A phenylalanine on one of the target's loops offers its aromatic ring to two helices of a 93-residue minibinder. The target is a DUF302 domain-containing protein from Planctomycetaceae. All structures here are computed, and each outcome reflects a predicted interface score, not a measured affinity.

Target sequence: MATSQIPDLWSDQILPAVATPKSLLEMQAKKLATHTNGLVVAEVTRSERTADTVSHHLVVRAPVRNFSQEVLEIRHHKMVVYPCTIHAEELESEFADEAEAYSPQQVLDALAQVLRSPRIVALVNSLVALSNDD

Starting binder sequence: MPNPRAEFRAYRRELRDIFFEYVAHLRQGRLGEELRRRYDRLRRETQRFLRELRRDPRFREFAERAQEKERVQQEALRREERAFEERERRRRR

Co-folded model of the target and the binder:
């Protein structure tokens, strides 16, 4: 039986995937490894805060030095992609401890603020230098 | 008042948590009316707190900026409810 003879029963209101907070973090982790020729890598790990809430952690690692450090965390409800909150010291303000994001672009804006910060640049540069220093 | 900036951040965090849970209900096709009422009650408490804070010259400017942040969150709430209503309208067809 040809596959085209079986009707597609799924609703046309099912839309193409929106870039998830997890996938955006994974893209940045891949770019770090490329950027540092594998001397400094990043991982995205998952944890559950409550029965209904999930966290994704971006952890920077220097494998040669067996060093790792979490640099930010994104939290959202298990059943929704957005909204989410992004947690890092660079995102704190006088009104809030974290950033809120309602779209992939808003996540990217928050990630840029953290990943381009002096703290993260210094961390990565130091880890690259230490990984070469033998 | 011991630390009004920290107290406002606690109010805002609690409002945000209820709002996110409410949005999760809406996006699952559930009305979330109890969560909406809880949000409204806490919002009124936050407004009372900000009104009292404005009476102190040391915190008047902070309270005014905090009020503007509350307006922005209300706009986000309205957008989510409009999106829900639109999805419900399309489902009825």
């Amino acid at each position: 039986m040809a596959t085209s003879q079986i009707p597609d029963l799924w609703s046309d209101q099912i839309l193409p995937a929106v870039a998830t907070p997890k996938s955006l973090l994974e893209m940045q982790a891949k770019k770090l490894a490329t950027h540092t020729n594998g001397l400094v890598v990043a991982e995205v790990t998952r944890s559950e805060r409550t029965a209904d809430t999930v966290s994704h952690h971006l952890v920077v690692r220097a494998p040669v030095r067996n060093f790792s450090q979490e640099v930010l965390e994104i939290r959202h409800h298990k059943m929704v992609v957005y909204p989410c909150t992004i947690h890092a010291e660079e995102l704190e303000s006088e009104f809030a401890d974290e950033a809120e994001a309602y779209s992939p672009q808003q996540v990217l804006d928050a990630l840029a603020q953290v990943l381009r910060s002096p703290r993260i640049v210094a961390l990565v540069n130091s880890l690259v230098a230490l990984s070469n220093d033998d | 008042m011991p630390n009004p900036r920290a107290e406002f951040r606690a109010y805002r965090r609690e409002l945000r948590d209820i709002f996110f849970e409410y949005v999760a209900h809406l996006r699952q096709g559930r009305l979330g009316e109890e969560l909406r009422r809880r949000y409204d009650r806490l919002r009124r408490e936050t407004q009372r707190f900000l009104r009292e804070l404005r009476r102190d010259p040391r915190f008047r400017e902070f309270a005014e900026r905090a009020q503007e942040k509350e307006r922005v969150q209300q706009e986000a709430l309205r957008r989510e409810e409009r999106a829900f209503e639109e999805r419900e309208r399309r489902r009825r067809r």

That phenylalanine is target F95. In the starting model it is surrounded by F8, R9 and R12 from binder helix 1 and by F62, R65, A66 and K69 from helix 3. Binder arginines form salt bridges with the nearby target residues E94, D97 and E98. Further along the site, helix 1 lies across target H77, M79, V80 and P83 to T85, and both helices reach target Y102. All mutations are in the binder. Each design is made from, and compared with, the running best, which is initially the starting binder.

F19L+A76F scores above the starting binder and becomes the running best. On helix 3, A76 touches only target Y102, whereas the phenylalanine reaches P83 as well. On helix 1, L19 gives up most of the contact that F19 makes with Y102. A ring spanning a proline and a tyrosine is a plausible source of the gain, although the two mutations are not separated here.

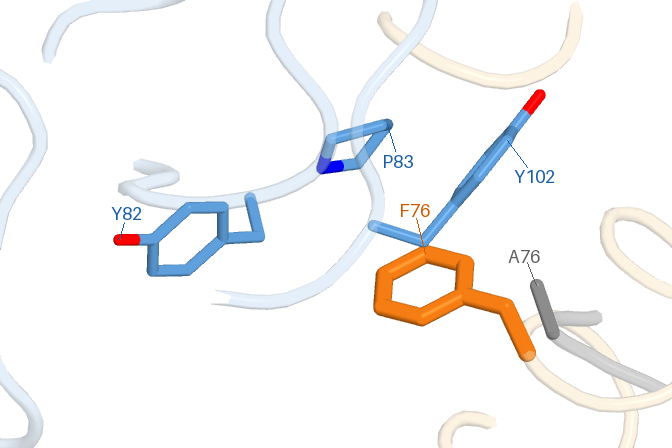
A76F beside target Y82, P83 and Y102, with the old binder superimposed on the new pose (old side chain gray, new one orange, target residues blue). In every panel, a dashed line is a polar contact in that particular model; some don't hold up in repeat predictions, and the text doesn't count them.

A66L+K69Q+F76Y is far inferior by the score and is discarded. Y76 keeps the contacts with target P83 and Y102 and adds a hydrogen bond to the Y82 backbone. However, L66 and Q69 lose the hold of their predecessors on target F95, and binder F8 also lets go of that ring. Disrupted packing around F95 may outweigh the new hydrogen bond.

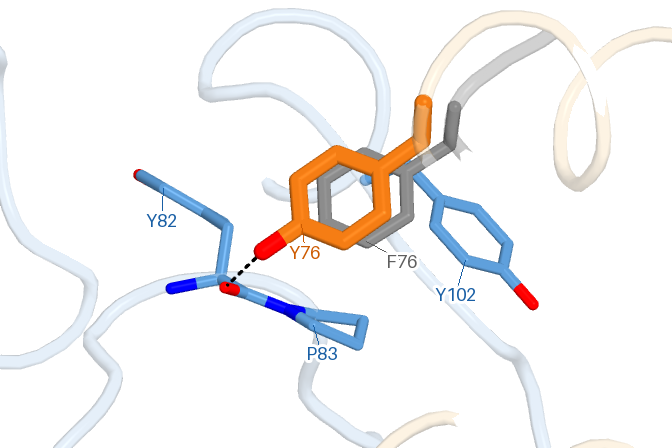
F76Y with target Y82, P83 and Y102.

The predicted effect of F62V is negative, so the running best stands. F62, on helix 3, rests against both E94 and F95 of the target, while the shorter valine reaches only F95. Binder R5 gains contact with E94, but this apparently does not make up for the missing ring in this background.

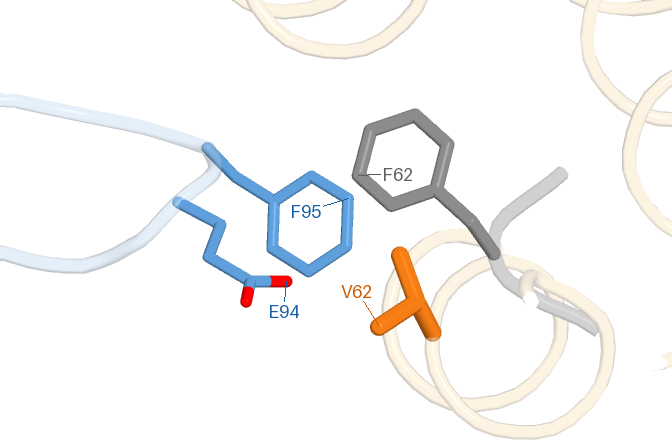
F62V next to target E94 and F95.

E61D leaves the score essentially unchanged and is not kept. Neither acid at this helix 3 position touches the target consistently, which fits the indifference to a shorter side chain. A hydrogen bond from binder R9 to the backbone of target S93 appears without any evident benefit.

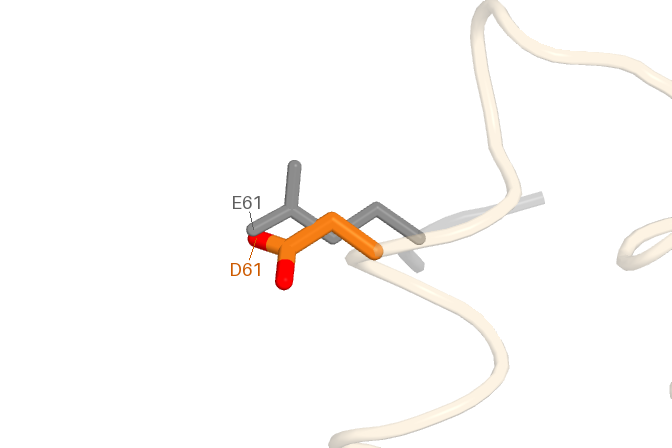
E61D, with no target residue close enough to be drawn.

F20L+F62L scores below the running best. On helix 1, F20 covers target P83, C84 and T85, whereas L20 touches V80 and P83 and no longer reaches the strand. Binder R27 also loses its hydrogen bond to the target Y82 backbone. L62 retains both E94 and F95, so the contacts point more toward position 20, though either lost ring could contribute.

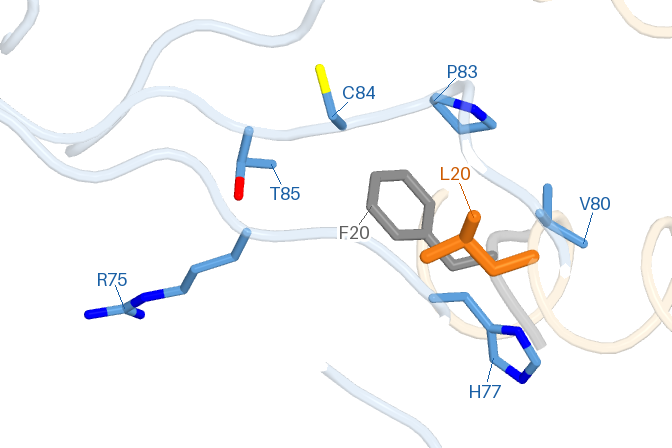
F20L among target R75, H77, V80, P83, C84 and T85.

R65L is neutral by the score and is not adopted. The leucine, on helix 3, preserves the arginine's contact with target F95 but cannot form its salt bridge with E94. That bridge seems dispensable, perhaps because binder R5 pairs with the same glutamate.

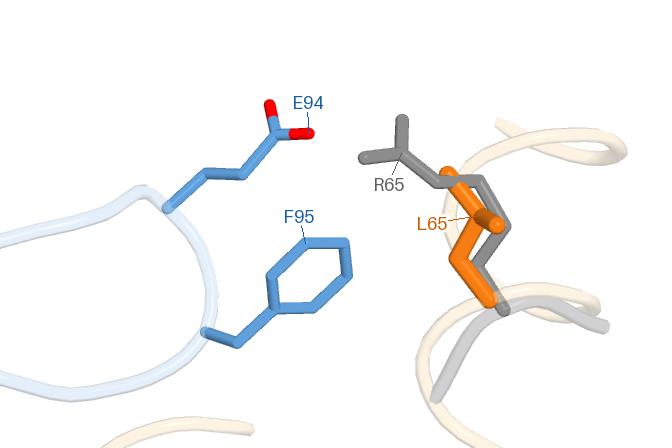
R65L beside target E94 and F95.

With F8Y, the score is about level with the running best, which is retained. Both rings lie against target F95 from helix 1. The added hydroxyl finds no partner on the target, so the tyrosine appears simply to do the same job.

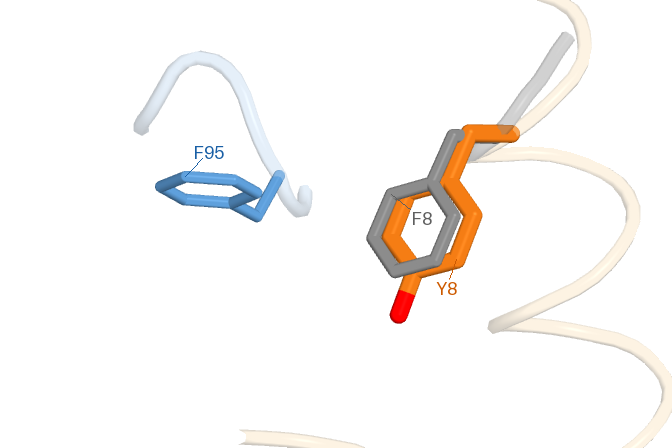
F8Y against target F95.

E21D+Q28L+A66L is predicted to diminish binding and is set aside. On helix 1, D21 loses a marginal contact with target H77, and L28 meets M79 as the glutamine does. L66 does touch target F95 this time, but binder F8 again loses that ring. Its recurrence with A66L suggests that leucine crowds the space around F95, although the mutation is not tested alone.

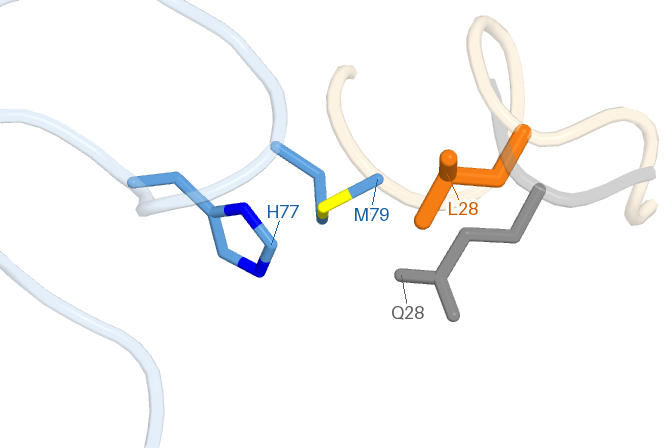
Q28L near target H77 and M79.

R5K+R12Q+E21R, all on helix 1, is inferior by the score. K5 preserves the salt bridge with target E94, and R21 drops only a faint contact with H77. In the running best, R12 pairs with target E100, whereas the uncharged Q12 merely grazes F95. Losing that pair may explain the decline, even though binder R16 takes up a bridge to E100.

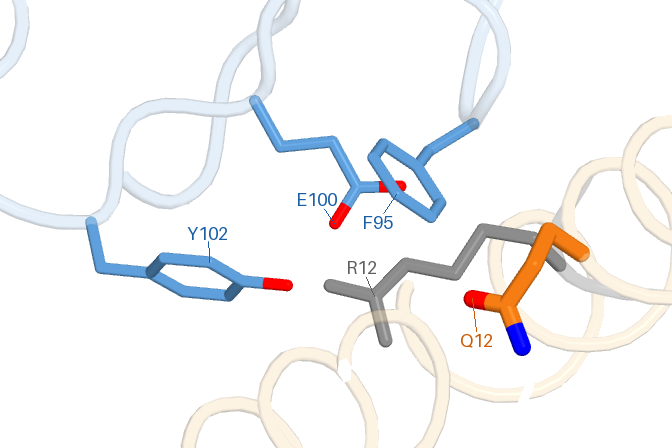
R12Q with target F95, E100 and Y102.

R16Y+F62V+K69I is predicted to boost binding and becomes the running best. On helix 1, Y16 gives up the arginine's salt bridge with target E98, keeps T85 and E100, and extends to P83. Binder F20 shifts from P83 and C84 toward target H76, and L19 settles against Y102. V62 and I69 both touch target F95, the isoleucine providing a wholly nonpolar neighbor in place of lysine. Since F62V alone scores lower, the gain probably comes from R16Y, K69I or the way the mutations fit together.

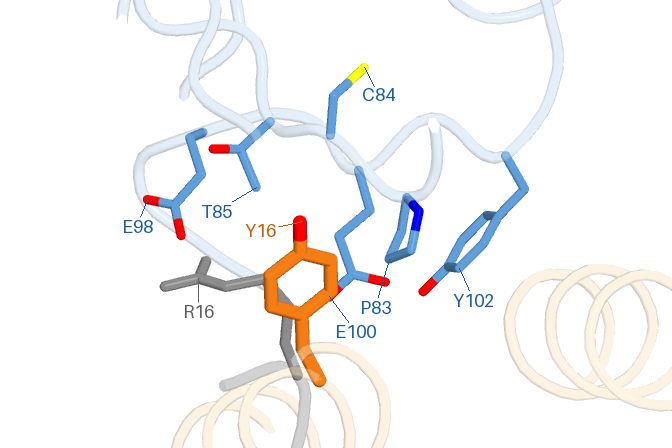
R16Y among target P83, C84, T85, E98, E100 and Y102.

For F8W+V23T+A24N, the predicted effect is strongly negative, and none of the mutations is kept. W8 stays on target F95 and adds a hydrogen bond to its backbone. Further along helix 1, T23 and N24 only brush target P83 and H77, against which valine and alanine sit firmly. Binder Q28 loses M79, and R65 loses its bridge to E94. Polar side chains may suit this snug stretch poorly, but the bulkier tryptophan could also be responsible.

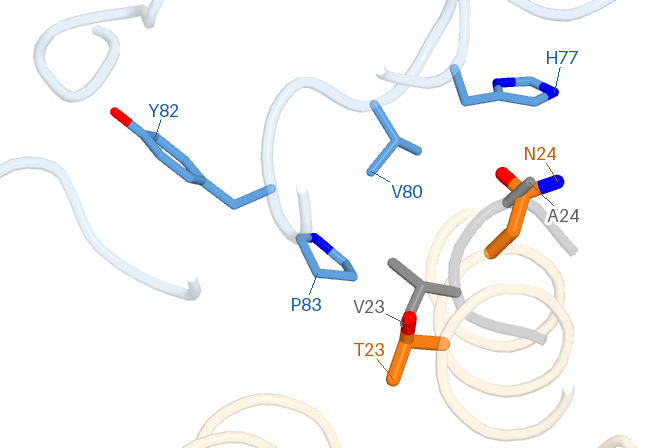
V23T and A24N beside target H77, V80, Y82 and P83.

Q73I+R79M scores far below the running best, and the complex can no longer be modelled with confidence. Both positions are on helix 3. Before mutation, Q73 lies against target Y102 and hydrogen bonds to it, while R79 makes only glancing contact. Isoleucine cannot supply that hydrogen bond, which is a possible cause, but the new contacts cannot be read reliably.

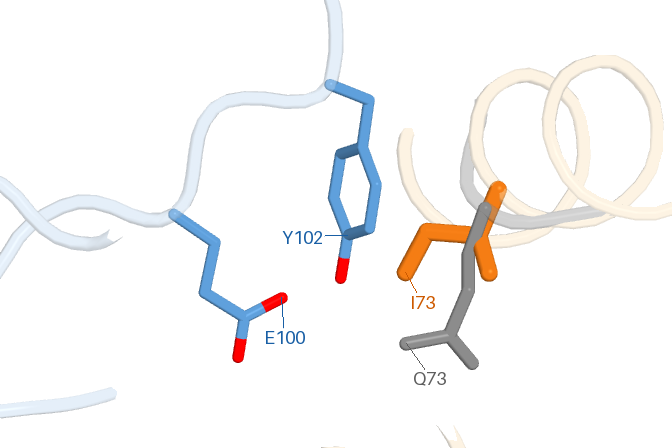
Q73I near target E100 and Y102, with the variant superimposed on the earlier design's pose.

R9L+Q73Y is far inferior by the score and likewise yields no reliable binding geometry. From helix 1, R9 runs along target E94, F95 and A96, hydrogen bonds to the S93 backbone and forms a salt bridge with D97. Leucine can make neither polar interaction. The glutamine that bonds to target Y102 is replaced too, so the decline cannot be assigned to one position.

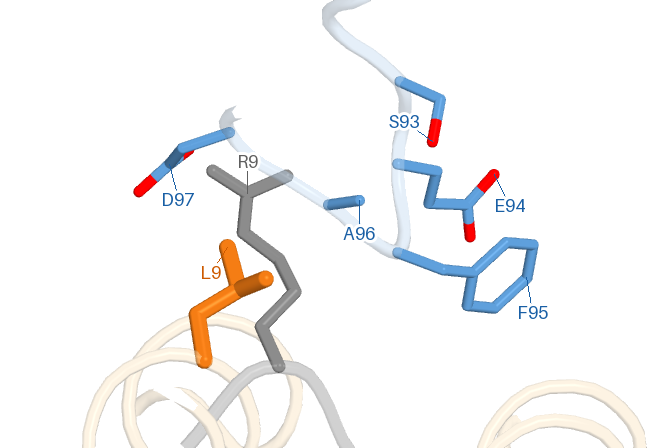
R9L alongside target S93, E94, F95, A96 and D97.

F8M+F76L+R90E has a negative predicted effect and is not carried forward. M8 still meets target F95, and L76 still meets Y82, P83 and Y102, but neither offers a flat aromatic face. E90, near the end of helix 3, loses the arginine's contact with target Q13. The salt bridges from binder R12 and R65 disappear, as does the contact of Q28 with target M79. The cost may be spread over several of these changes.

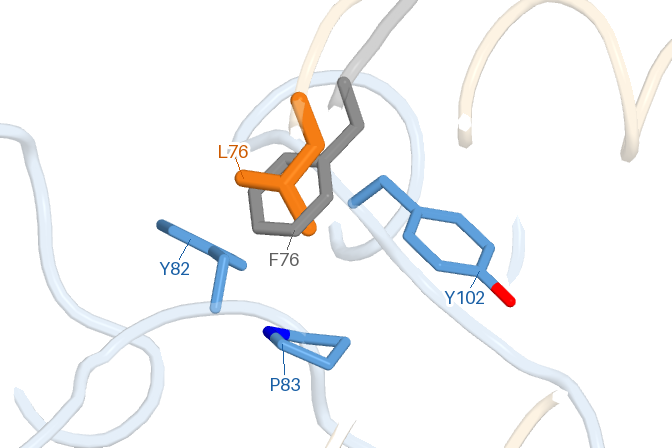
F76L with target Y82, P83 and Y102.

L19M+A24G+A66I is predicted to diminish binding greatly and is discarded. M19 adds target P83 to its contact with Y102, but G24 has no side chain to place against H77, and binder V23 and Q28 lose P83 and M79. I66 keeps target F95, which now also meets binder R5, L53 and F59, suggesting a rearrangement around the ring. Glycine may loosen helix 1, and the larger residue at 66 may shift F95.

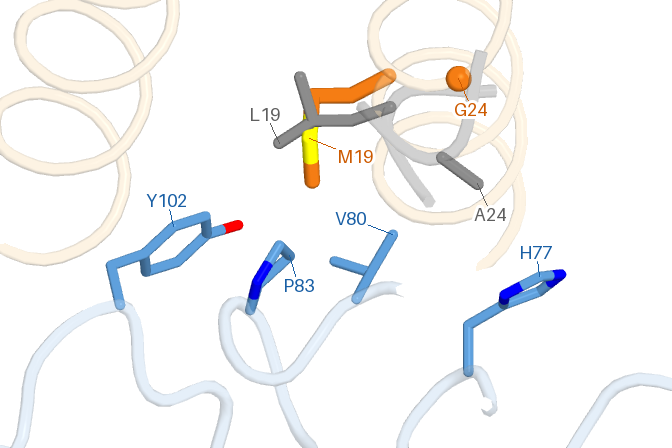
L19M and A24G near target H77, V80, P83 and Y102.

E70V is superior by the score and becomes the running best. Neither side chain at this helix 3 position contacts the target steadily, so direct contacts do not explain the gain. Elsewhere, binder R9 adds a hydrogen bond to the target E94 backbone, and R12 comes to rest on A96. The effect may be indirect, through helix packing or the removal of a negative charge from a binder facing an acidic site.

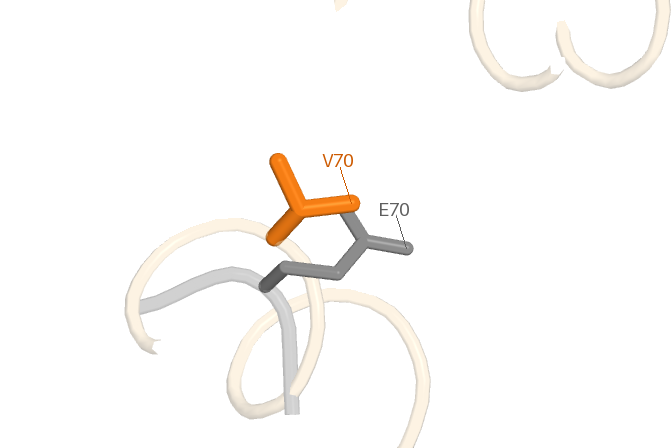
E70V, which has no target residue near enough to be shown.

F76L on its own scores far below the running best, so the phenylalanine stays. F76 spans target Y82, P83 and Y102, whereas the leucine here reaches only Y102, and binder Q73 loses both its packing and its hydrogen bond with that tyrosine. The ring may therefore help seat this part of helix 3. The earlier design containing F76L keeps those three target residues in reach and still scores lower, consistent with ring shape mattering as well as reach.

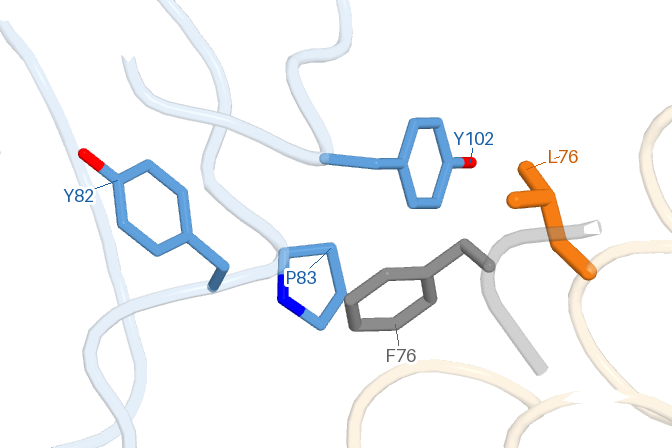
The single mutation F76L beside target Y82, P83 and Y102.

The predicted effect of F8R+E88L is strongly negative, and the running best is unchanged. R8 touches target E94 and F95 and forms both a salt bridge and a backbone hydrogen bond with E94. Binder R9, however, loses its own hold on E94, and V23 loses target P83. Position 88, on helix 3, has no steady target contact in either form. The new arginine may compete with R9 while replacing F95's aromatic partner, though an indirect effect of E88L is not excluded.

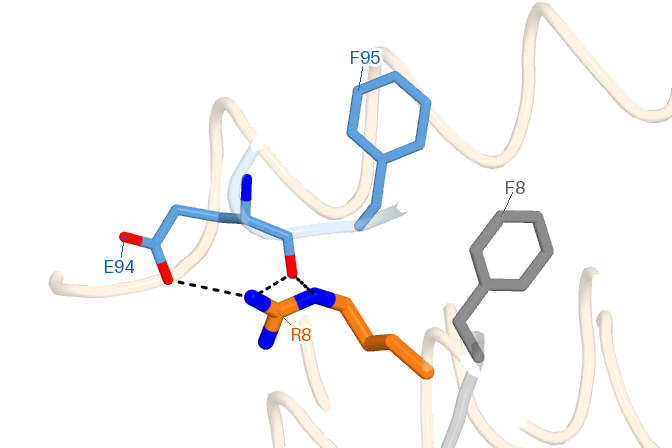
F8R next to target E94 and F95.

The best design overall carries R16Y+F19L+F62V+K69I+E70V+A76F. It scores far above the starting binder, and its interface is predicted with confidence.

Final binder sequence: MPNPRAEFRAYRRELYDILFEYVAHLRQGRLGEELRRRYDRLRRETQRFLRELRRDPRFREVAERAQEIVRVQQEFLRREERAFEERERRRRR

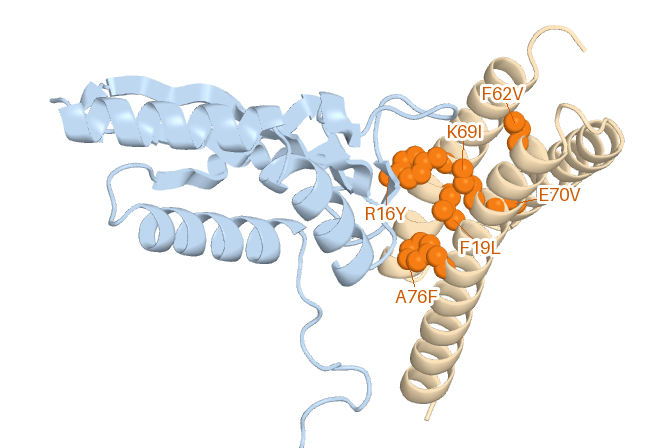
The whole final complex, with the target in pale blue, the binder in pale orange and the side chains that differ from the start as orange spheres.

The predictions favor a binder that encloses target F95 in mostly nonpolar side chains. Position 8 suits phenylalanine or tyrosine, and I69 and a small A66 complete the enclosure with V62, although valine there scores below phenylalanine when introduced alone. Around the ring, the best model uses R5, R9 and R12 to pair with target E94, D97 and E100, with R9 also bonding to the loop backbone. The salt bridge from R65 appears optional.

At target Y82, P83 and Y102, the predictions favor an aromatic ring at binder position 76, the preference best supported by a single mutation. The best model supports it with Y16 over target P83 and T85, and with L19 and the hydrogen-bonding Q73 on Y102. Binder F20, V23 and A24 cover target H76, H77 and P83 with nonpolar side chains. Away from direct contact, valine is favored over glutamate at position 70.

The predictions argue against leucine at 76. More tentatively, because these mutations occur only in combinations, they disfavor larger residues at 66, arginine at 8, polar residues at 23 and 24, glycine at 24, and replacement of R9, R12 or Q73. An added hydrogen bond or salt bridge does not rescue the score in designs that also lose existing packing.